The target is the signal recognition particle 19 kDa protein of an Archaeoglobi archaeon: MSEMIVYPAYIDATLKKSEGRYIAKRHAVPDPTVEEMMRAAENLGILIEVEREKAYPRQWWKKGRLRVKKTKSKGVVLREIAEEIRKMRAQRS

The starting binder is a 126-residue nanobody: EVQLLESGGGLVQAGDSLRLSCAASGRTFSDYGFGWFRQAPGKEREFVAAIMRSGVLKYYADSVKGRFTISRDNAKNTVYLQMNSLKPEDTAIYYCAALRYLLDDSYPRPSGYDYWGQGTQVTVSS

Here is the predicted structure of the unmutated complex.
Amino acid sequence: MSEMIVYPAYIDATLKKSEGRYIAKRHAVPDPTVEEMMRAAENLGILIEVEREKAYPRQWWKKGRLRVKKTKSKGVVLREIAEEIRKMRAQRS
Amino acid sequence: EVQLLESGGGLVQAGDSLRLSCAASGRTFSDYGFGWFRQAPGKEREFVAAIMRSGVLKYYADSVKGRFTISRDNAKNTVYLQMNSLKPEDTAIYYCAALRYLLDDSYPRPSGYDYWGQGTQVTVSS
């Protein structure tokens, strides 16, 4: 089974690509938390592991990363996680 | 579209262990997360433990941490609650419940669950 690591930086609309954002800004979400990301991956059925102590390089204050099933290309998986967070945020009221 | 049946309850003494089972029937057990709740006479339903669809995310009420363990077996379409070091305060009807989506604060609330079992009685005598 193919797996991939997902950092909050990969989908963070407040970061530049040089700072770790992997997907286009229009697809990203501002300030995603590991908690939101793990719920999104859980709801998408792809969550394998949550590693709360791992941080993206030069962003040591934003701890956490996920291990997820790589069911599609990296970019598509990341966009799906971001979209799920957007949906979950919209349902919070 | 999920039917839940709890089993494994009974009368035990303080300090004993019990394992509750929740057999799920219907489509796509693996699409759901599950929770255990309990209700003593005259009290509201209280969250006990939850396990999400992946099995990775697990949650416990403070009153049961370290004593109770939730698990799931997708091959048997069954959720388990292993209850160790039982206390008289654990006496209640235990309910299994299923949820499809994990939202903020949904797992500890009965309103966050879509389907419910009929419950199994656990009585812990001192």

Numbering runs sequentially along each chain, without an antibody scheme. The site centres on a target helix carrying Met38, Arg39, Glu42 and Asn43. The binder's CDR2 loop gathers around that glutamate and reaches the target's Leu47 and Ile48, while CDR3 meets the target's Arg39, Asn43 and Arg92. All structures and binding outcomes here are computed, and none is measured.

Does changing the binder's valine 56 to tryptophan loosen its hold? Yes, the predicted hold is far weaker. Val56 rests against the target's Leu47 and Ile48, where a double ring may not fit, and the variant has no reliable pose.

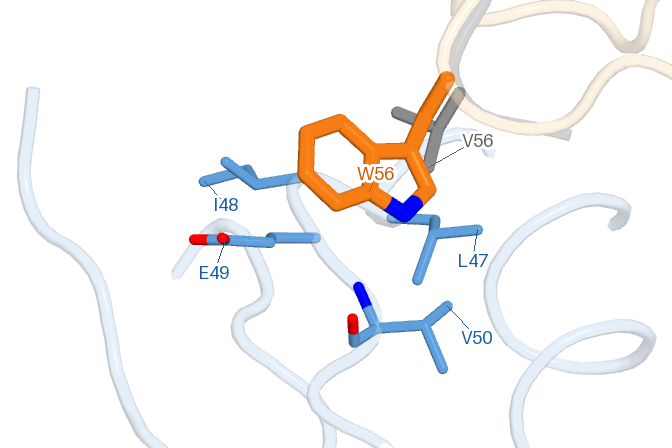
Valine 56 to tryptophan, overlaid on the earlier pose, with the old side chain gray, the new one orange and target residues Leu47 to Val50 blue. These views use one predicted model apiece and draw its polar contacts as dashes; the text follows the consensus of the predictions, so the two can differ.

Would valine 56 to histidine hold more firmly? No, far less firmly, the prediction says, again without a dependable pose. That nonpolar contact seems to prefer something compact and greasy.

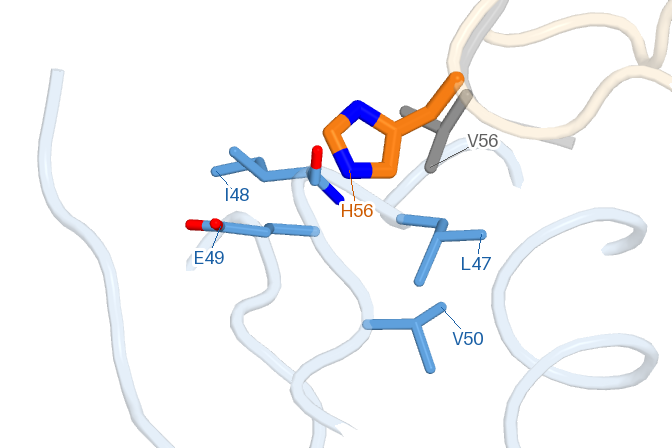
Valine 56 to histidine on the earlier pose, near target Leu47 and Ile48.

Suppose I claim that serine 54 to asparagine makes a better binder: should you agree? No, predicted binding is far worse. Ser54 hydrogen bonds to the target's Glu42 through both backbone and side chain. The variant cannot be placed with confidence, perhaps because a longer amide spoils that close geometry.

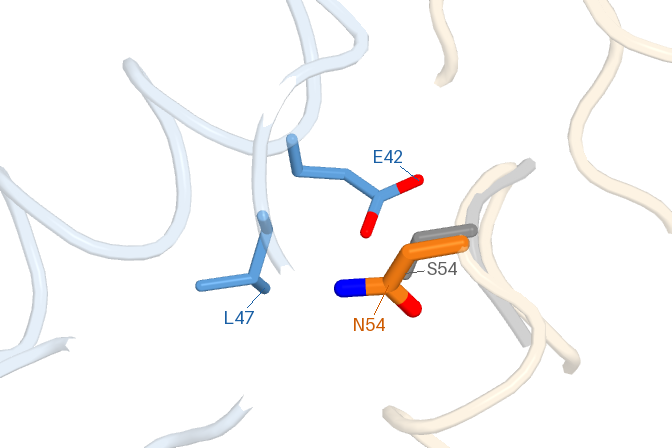
Serine 54 to asparagine on the earlier pose, near target Glu42 and Leu47.

Is it true that arginine 53 to tyrosine binds more poorly? Yes, it is predicted to be much poorer. Arg53 lies against the target's Glu42 and hydrogen bonds to it and to the backbone of Asn43. A rigid ring probably cannot follow the same path, and no clear pose emerges.

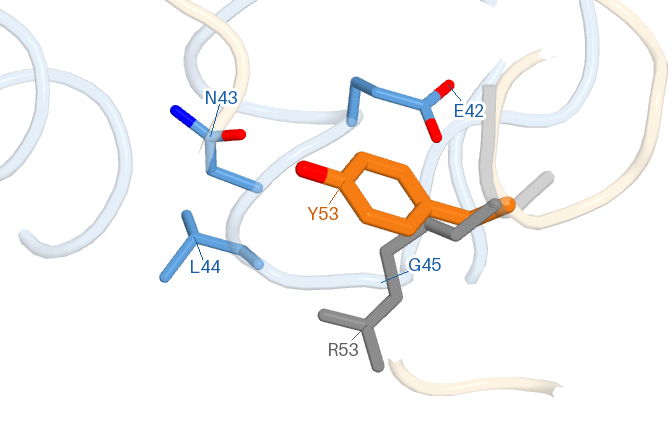
Arginine 53 to tyrosine on the earlier pose, near target Glu42 and Asn43.

Does leucine 57 to lysine make the binder stickier? No, far less sticky as modelled, with no settled pose. Leu57 nestles among the target's Met38, Glu42 and Leu47. Burying a charge there probably costs more than the nearby glutamate repays.

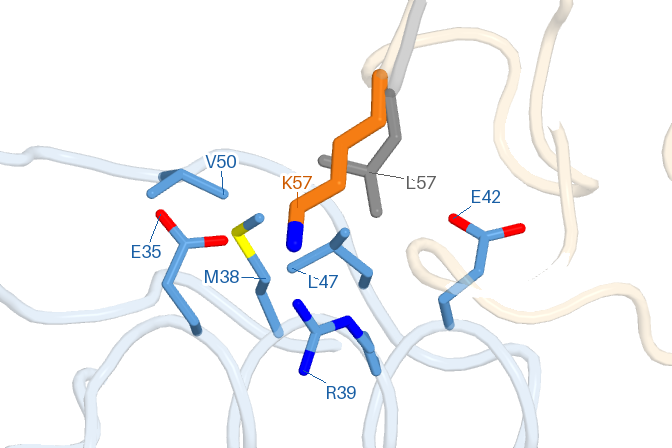
Leucine 57 to lysine on the earlier pose, near target Met38, Glu42 and Leu47.

Which way does binding move with serine 54 to threonine? Upward, by prediction. Thr54 keeps both hydrogen bonds to the target's Glu42 and adds packing against Glu42 and Gly45. The extra methyl group appears to fill space while sparing the hydroxyl. This becomes the best design so far.

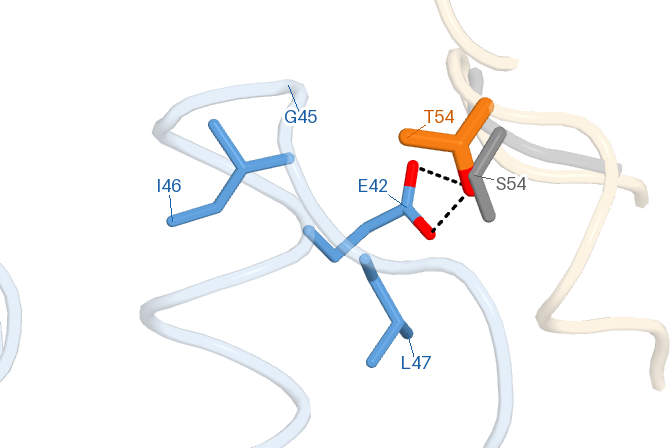
Serine 54 to threonine, beside target Glu42 and Gly45.

Does leucine 57 to asparagine reduce that design's hold? Yes, the computed hold drops sharply. No trustworthy pose remains, and a short polar amide is likely a poor partner for the target's Met38 and Leu47.

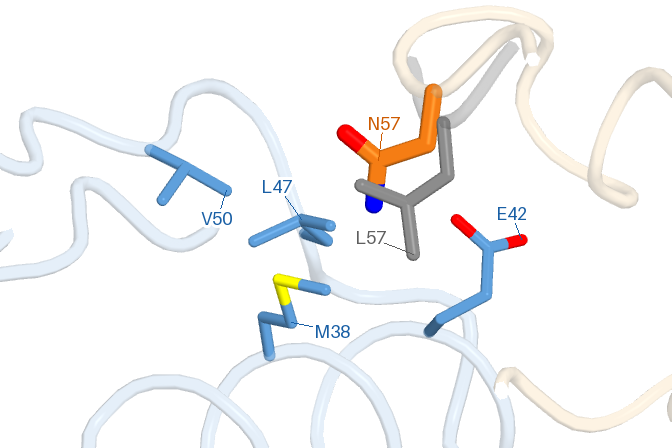
Leucine 57 to asparagine on the earlier pose, near target Met38 and Leu47.

Would arginine 53 to lysine give a firmer grip? Yes, the predicted grip is firmer. Lys53 preserves the hydrogen bonds to the target's Glu42 and Asn43 and also lies against both, which arginine does not do in this design. The slimmer tip may let it settle closer. Lys53 joins Thr54 in the best design so far.

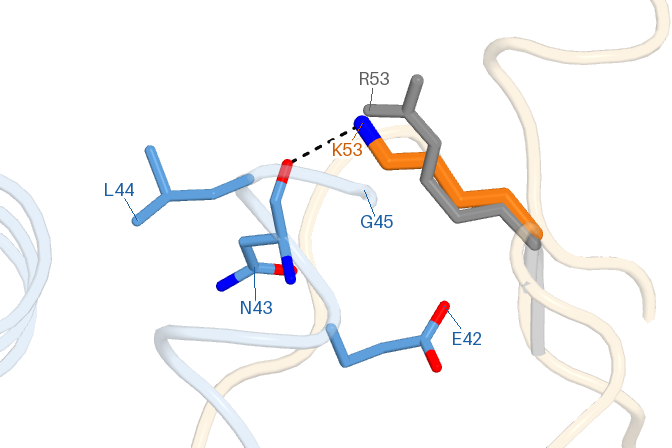
Arginine 53 to lysine, beside target Glu42 and Asn43.

Tyrosine 101 to arginine makes a better binder: agree or disagree? Disagree, since predicted binding is about equal. Arg101 retains tyrosine's contact with the target's Asn43, adding a salt bridge to Glu84 and a hydrogen bond to Gln91. Exposed polar pairs compete with water, which may explain the lack of gain. Tyr101 stays for this round.

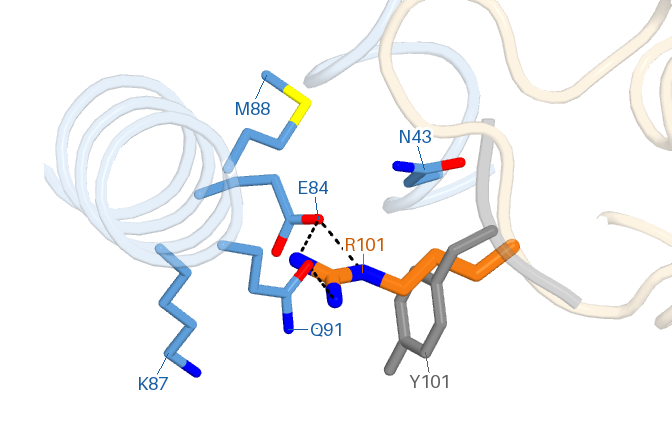
Tyrosine 101 to arginine, beside target Asn43, Glu84 and Gln91.

Is a colleague right to think that leucine 102 to alanine weakens binding? Yes, the computed loss is large. The backbone hydrogen bond to the target's Asn43 survives, but the packing against Arg39 disappears. Arginine's long stem offers a nonpolar surface that alanine seems too short to reach.

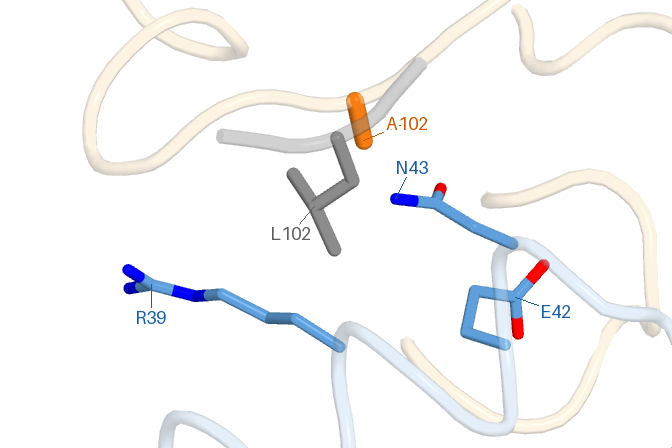
Leucine 102 to alanine, beside target Arg39 and Asn43.

Is the binder stickier with leucine 57 to glycine? No, it is predicted to be much less sticky, and its pose is uncertain. Glycine leaves no side chain to cover the target's Met38, Glu42 and Leu47, and may also slacken the loop.

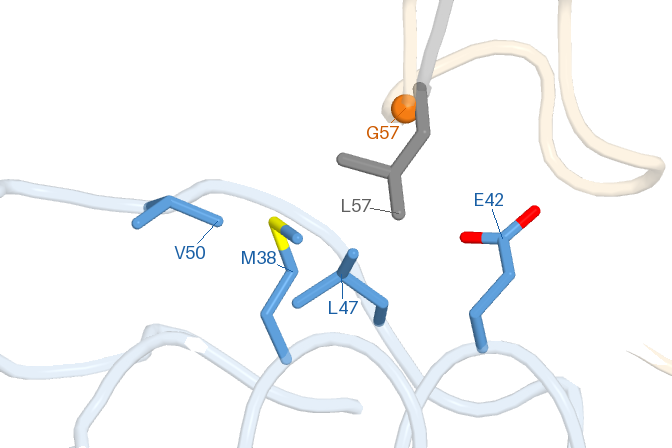
Leucine 57 to glycine, beside target Met38, Glu42 and Leu47.

Where does binding go when one round combines arginine 100 to glutamate, leucine 102 to phenylalanine, leucine 103 to valine and aspartate 104 to phenylalanine? Downward, in the prediction. Binder position 100 has no steady contact either way, and Phe102 keeps leucine's contacts. Val103 gives up leucine's packing against the target's Met88 and only grazes Gln91. Phe104 leans on the target's Arg39 but loses aspartate's salt bridges to Arg39 and Arg92. Those losses may matter, though no single mutation can be blamed.

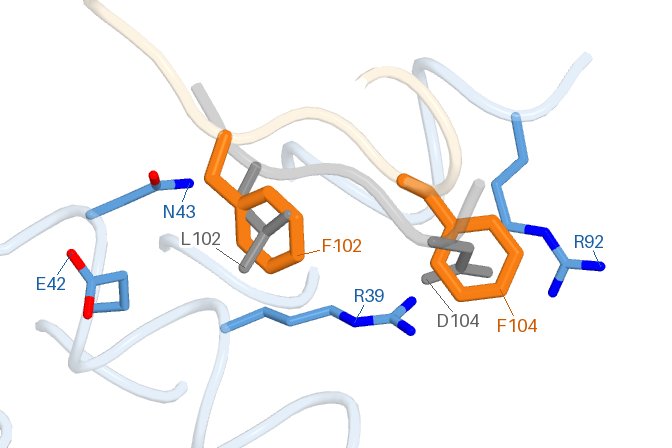
Leucine 102 to phenylalanine and aspartate 104 to phenylalanine, beside target Arg39, Asn43 and Arg92.

Does lysine 53 to tyrosine weaken the hold? Yes, the modelled hold is far weaker, with no convincing pose. As before, a ring seems unable to replace a flexible, positive chain along the target's Glu42 and Asn43.

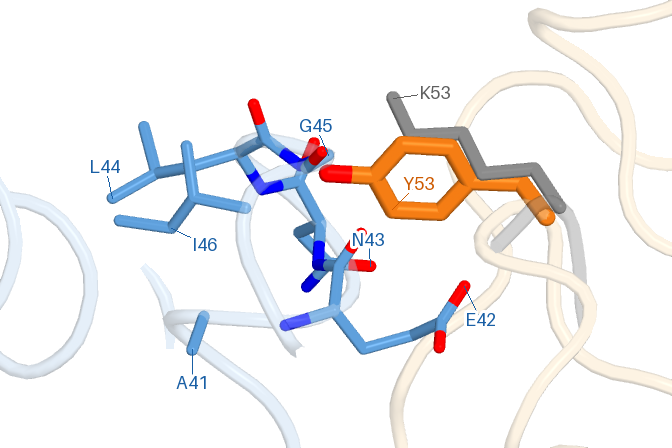
Lysine 53 to tyrosine on the earlier pose, near target Glu42 and Asn43.

Would leucine 57 to phenylalanine hold the target more firmly? No, far less firmly by computation. Phe57 touches the same target residues, Met38, Glu42 and Leu47, so the contacts do not explain the loss. Leucine's shape may matter as much as its greasiness.

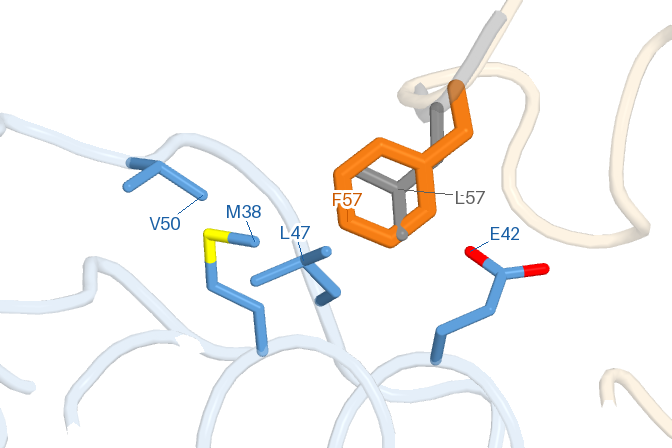
Leucine 57 to phenylalanine, beside target Met38, Glu42 and Leu47.

Would you agree that tyrosine 101 to arginine, leucine 103 to valine, aspartate 104 to tyrosine and proline 108 to leucine together make a better binder? You should, as predicted binding improves. Tyr104 trades aspartate's salt bridges for broad packing against the target's Glu36, Met88, Arg89 and Arg92, a hydrogen bond to Glu36 and a backbone hydrogen bond to Arg39. Meanwhile the binder's Asp105 takes over the salt bridge to Arg39.

Arg101 again reaches the target's Glu84 and Gln91, Val103 only brushes its Met88 and Gln91, and Leu108 makes no lasting contact. The tyrosine is a plausible contributor, but this round cannot divide the credit. All four mutations enter the best design so far.

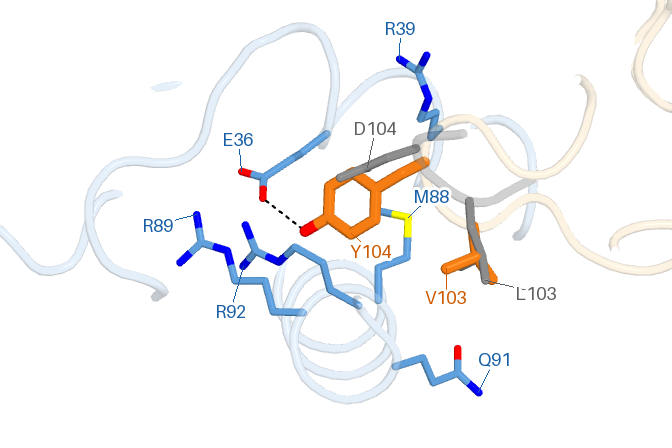
Aspartate 104 to tyrosine and leucine 103 to valine, beside target Glu36, Arg39, Met88 and Arg92.

Is it true that returning lysine 53 to arginine makes binding poorer? No, predicted binding is comparable. Arginine keeps the hydrogen bonds and rests on the target's Gly45 in place of Glu42 and Asn43. Lysine stays, though its earlier advantage seems to depend on the surrounding design.

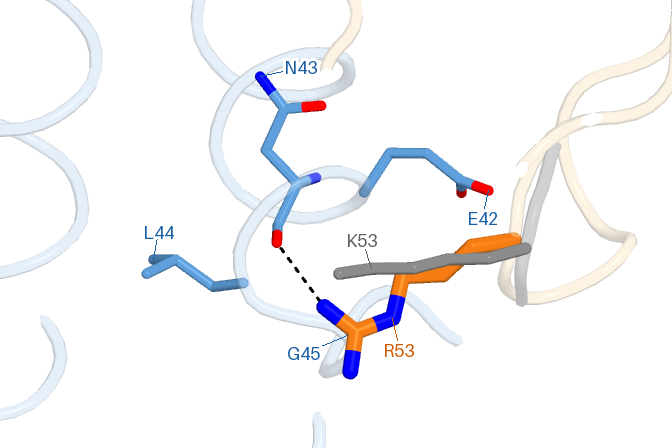
Lysine 53 to arginine, beside target Glu42, Asn43 and Gly45.

Does tyrosine 104 to glycine make the binder stickier? No, it is modelled as less sticky. Only the backbone hydrogen bond to the target's Arg39 remains, suggesting that the side chain's contacts with Glu36, Met88, Arg89 and Arg92 do useful work.

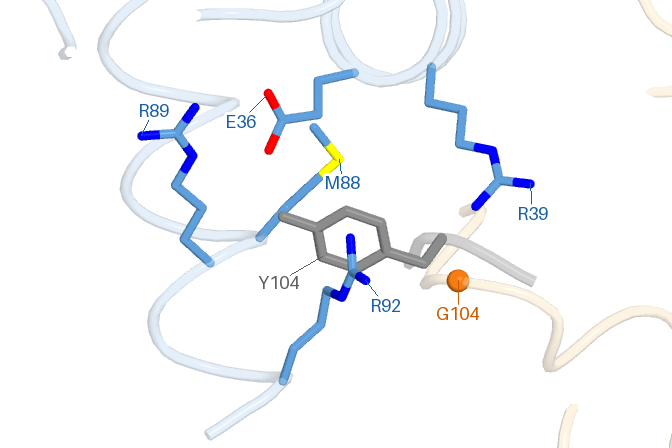
Tyrosine 104 to glycine, beside target Glu36, Arg39, Met88, Arg89 and Arg92.

Which direction does binding take with leucine 102 to tyrosine? Downward, as computed. Tyr102 keeps leucine's contacts and adds one with the target's Glu42. However, the binder's Lys53 stops packing against that glutamate, and its Tyr104 loses touch with the target's Glu36. The larger ring may be unsettling its neighbours.

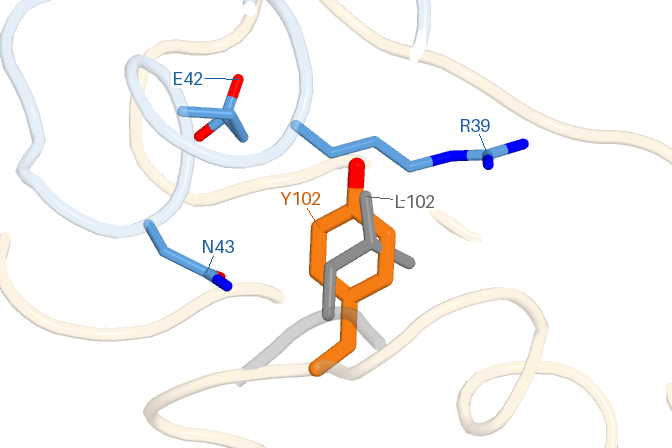
Leucine 102 to tyrosine, beside target Arg39, Glu42 and Asn43.

The best design overall carries Lys53, Thr54, Arg101, Val103, Tyr104 and Leu108, and is predicted to bind far better than the start, with a confidently modelled interface: EVQLLESGGGLVQAGDSLRLSCAASGRTFSDYGFGWFRQAPGKEREFVAAIMKTGVLKYYADSVKGRFTISRDNAKNTVYLQMNSLKPEDTAIYYCAALRRLVYDSYLRPSGYDYWGQGTQVTVSS

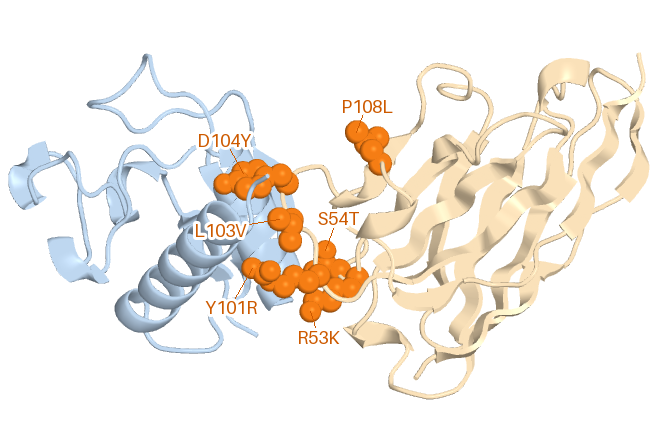
The final complex, with the target pale blue, the binder pale orange and side chains that differ from the start as orange spheres.

So what does this target want from a binder? In CDR2, the predictions favor a close fit around the target's Glu42: flexible, positive lysine or arginine at 53, threonine's hydroxyl and methyl at 54, compact valine at 56 and leucine at 57. The binder's Met52 also touches that glutamate but is untested.

In CDR3, they favor leucine at 102 against the target's Arg39, and tyrosine at 104 spanning the target's Glu36 and Met88, with the binder's Asp105 supplying a salt bridge. Position 101 accepts tyrosine or arginine, and the mutations at 103 and 108 are never tested alone.

The predictions argue against tyrosine at 53 or 102, asparagine at 54, rings at 56, every replacement tried at 57, and trimming away the side chain at 102 or 104. They tend to favor added contact that leaves the existing fit around the target's central helix intact.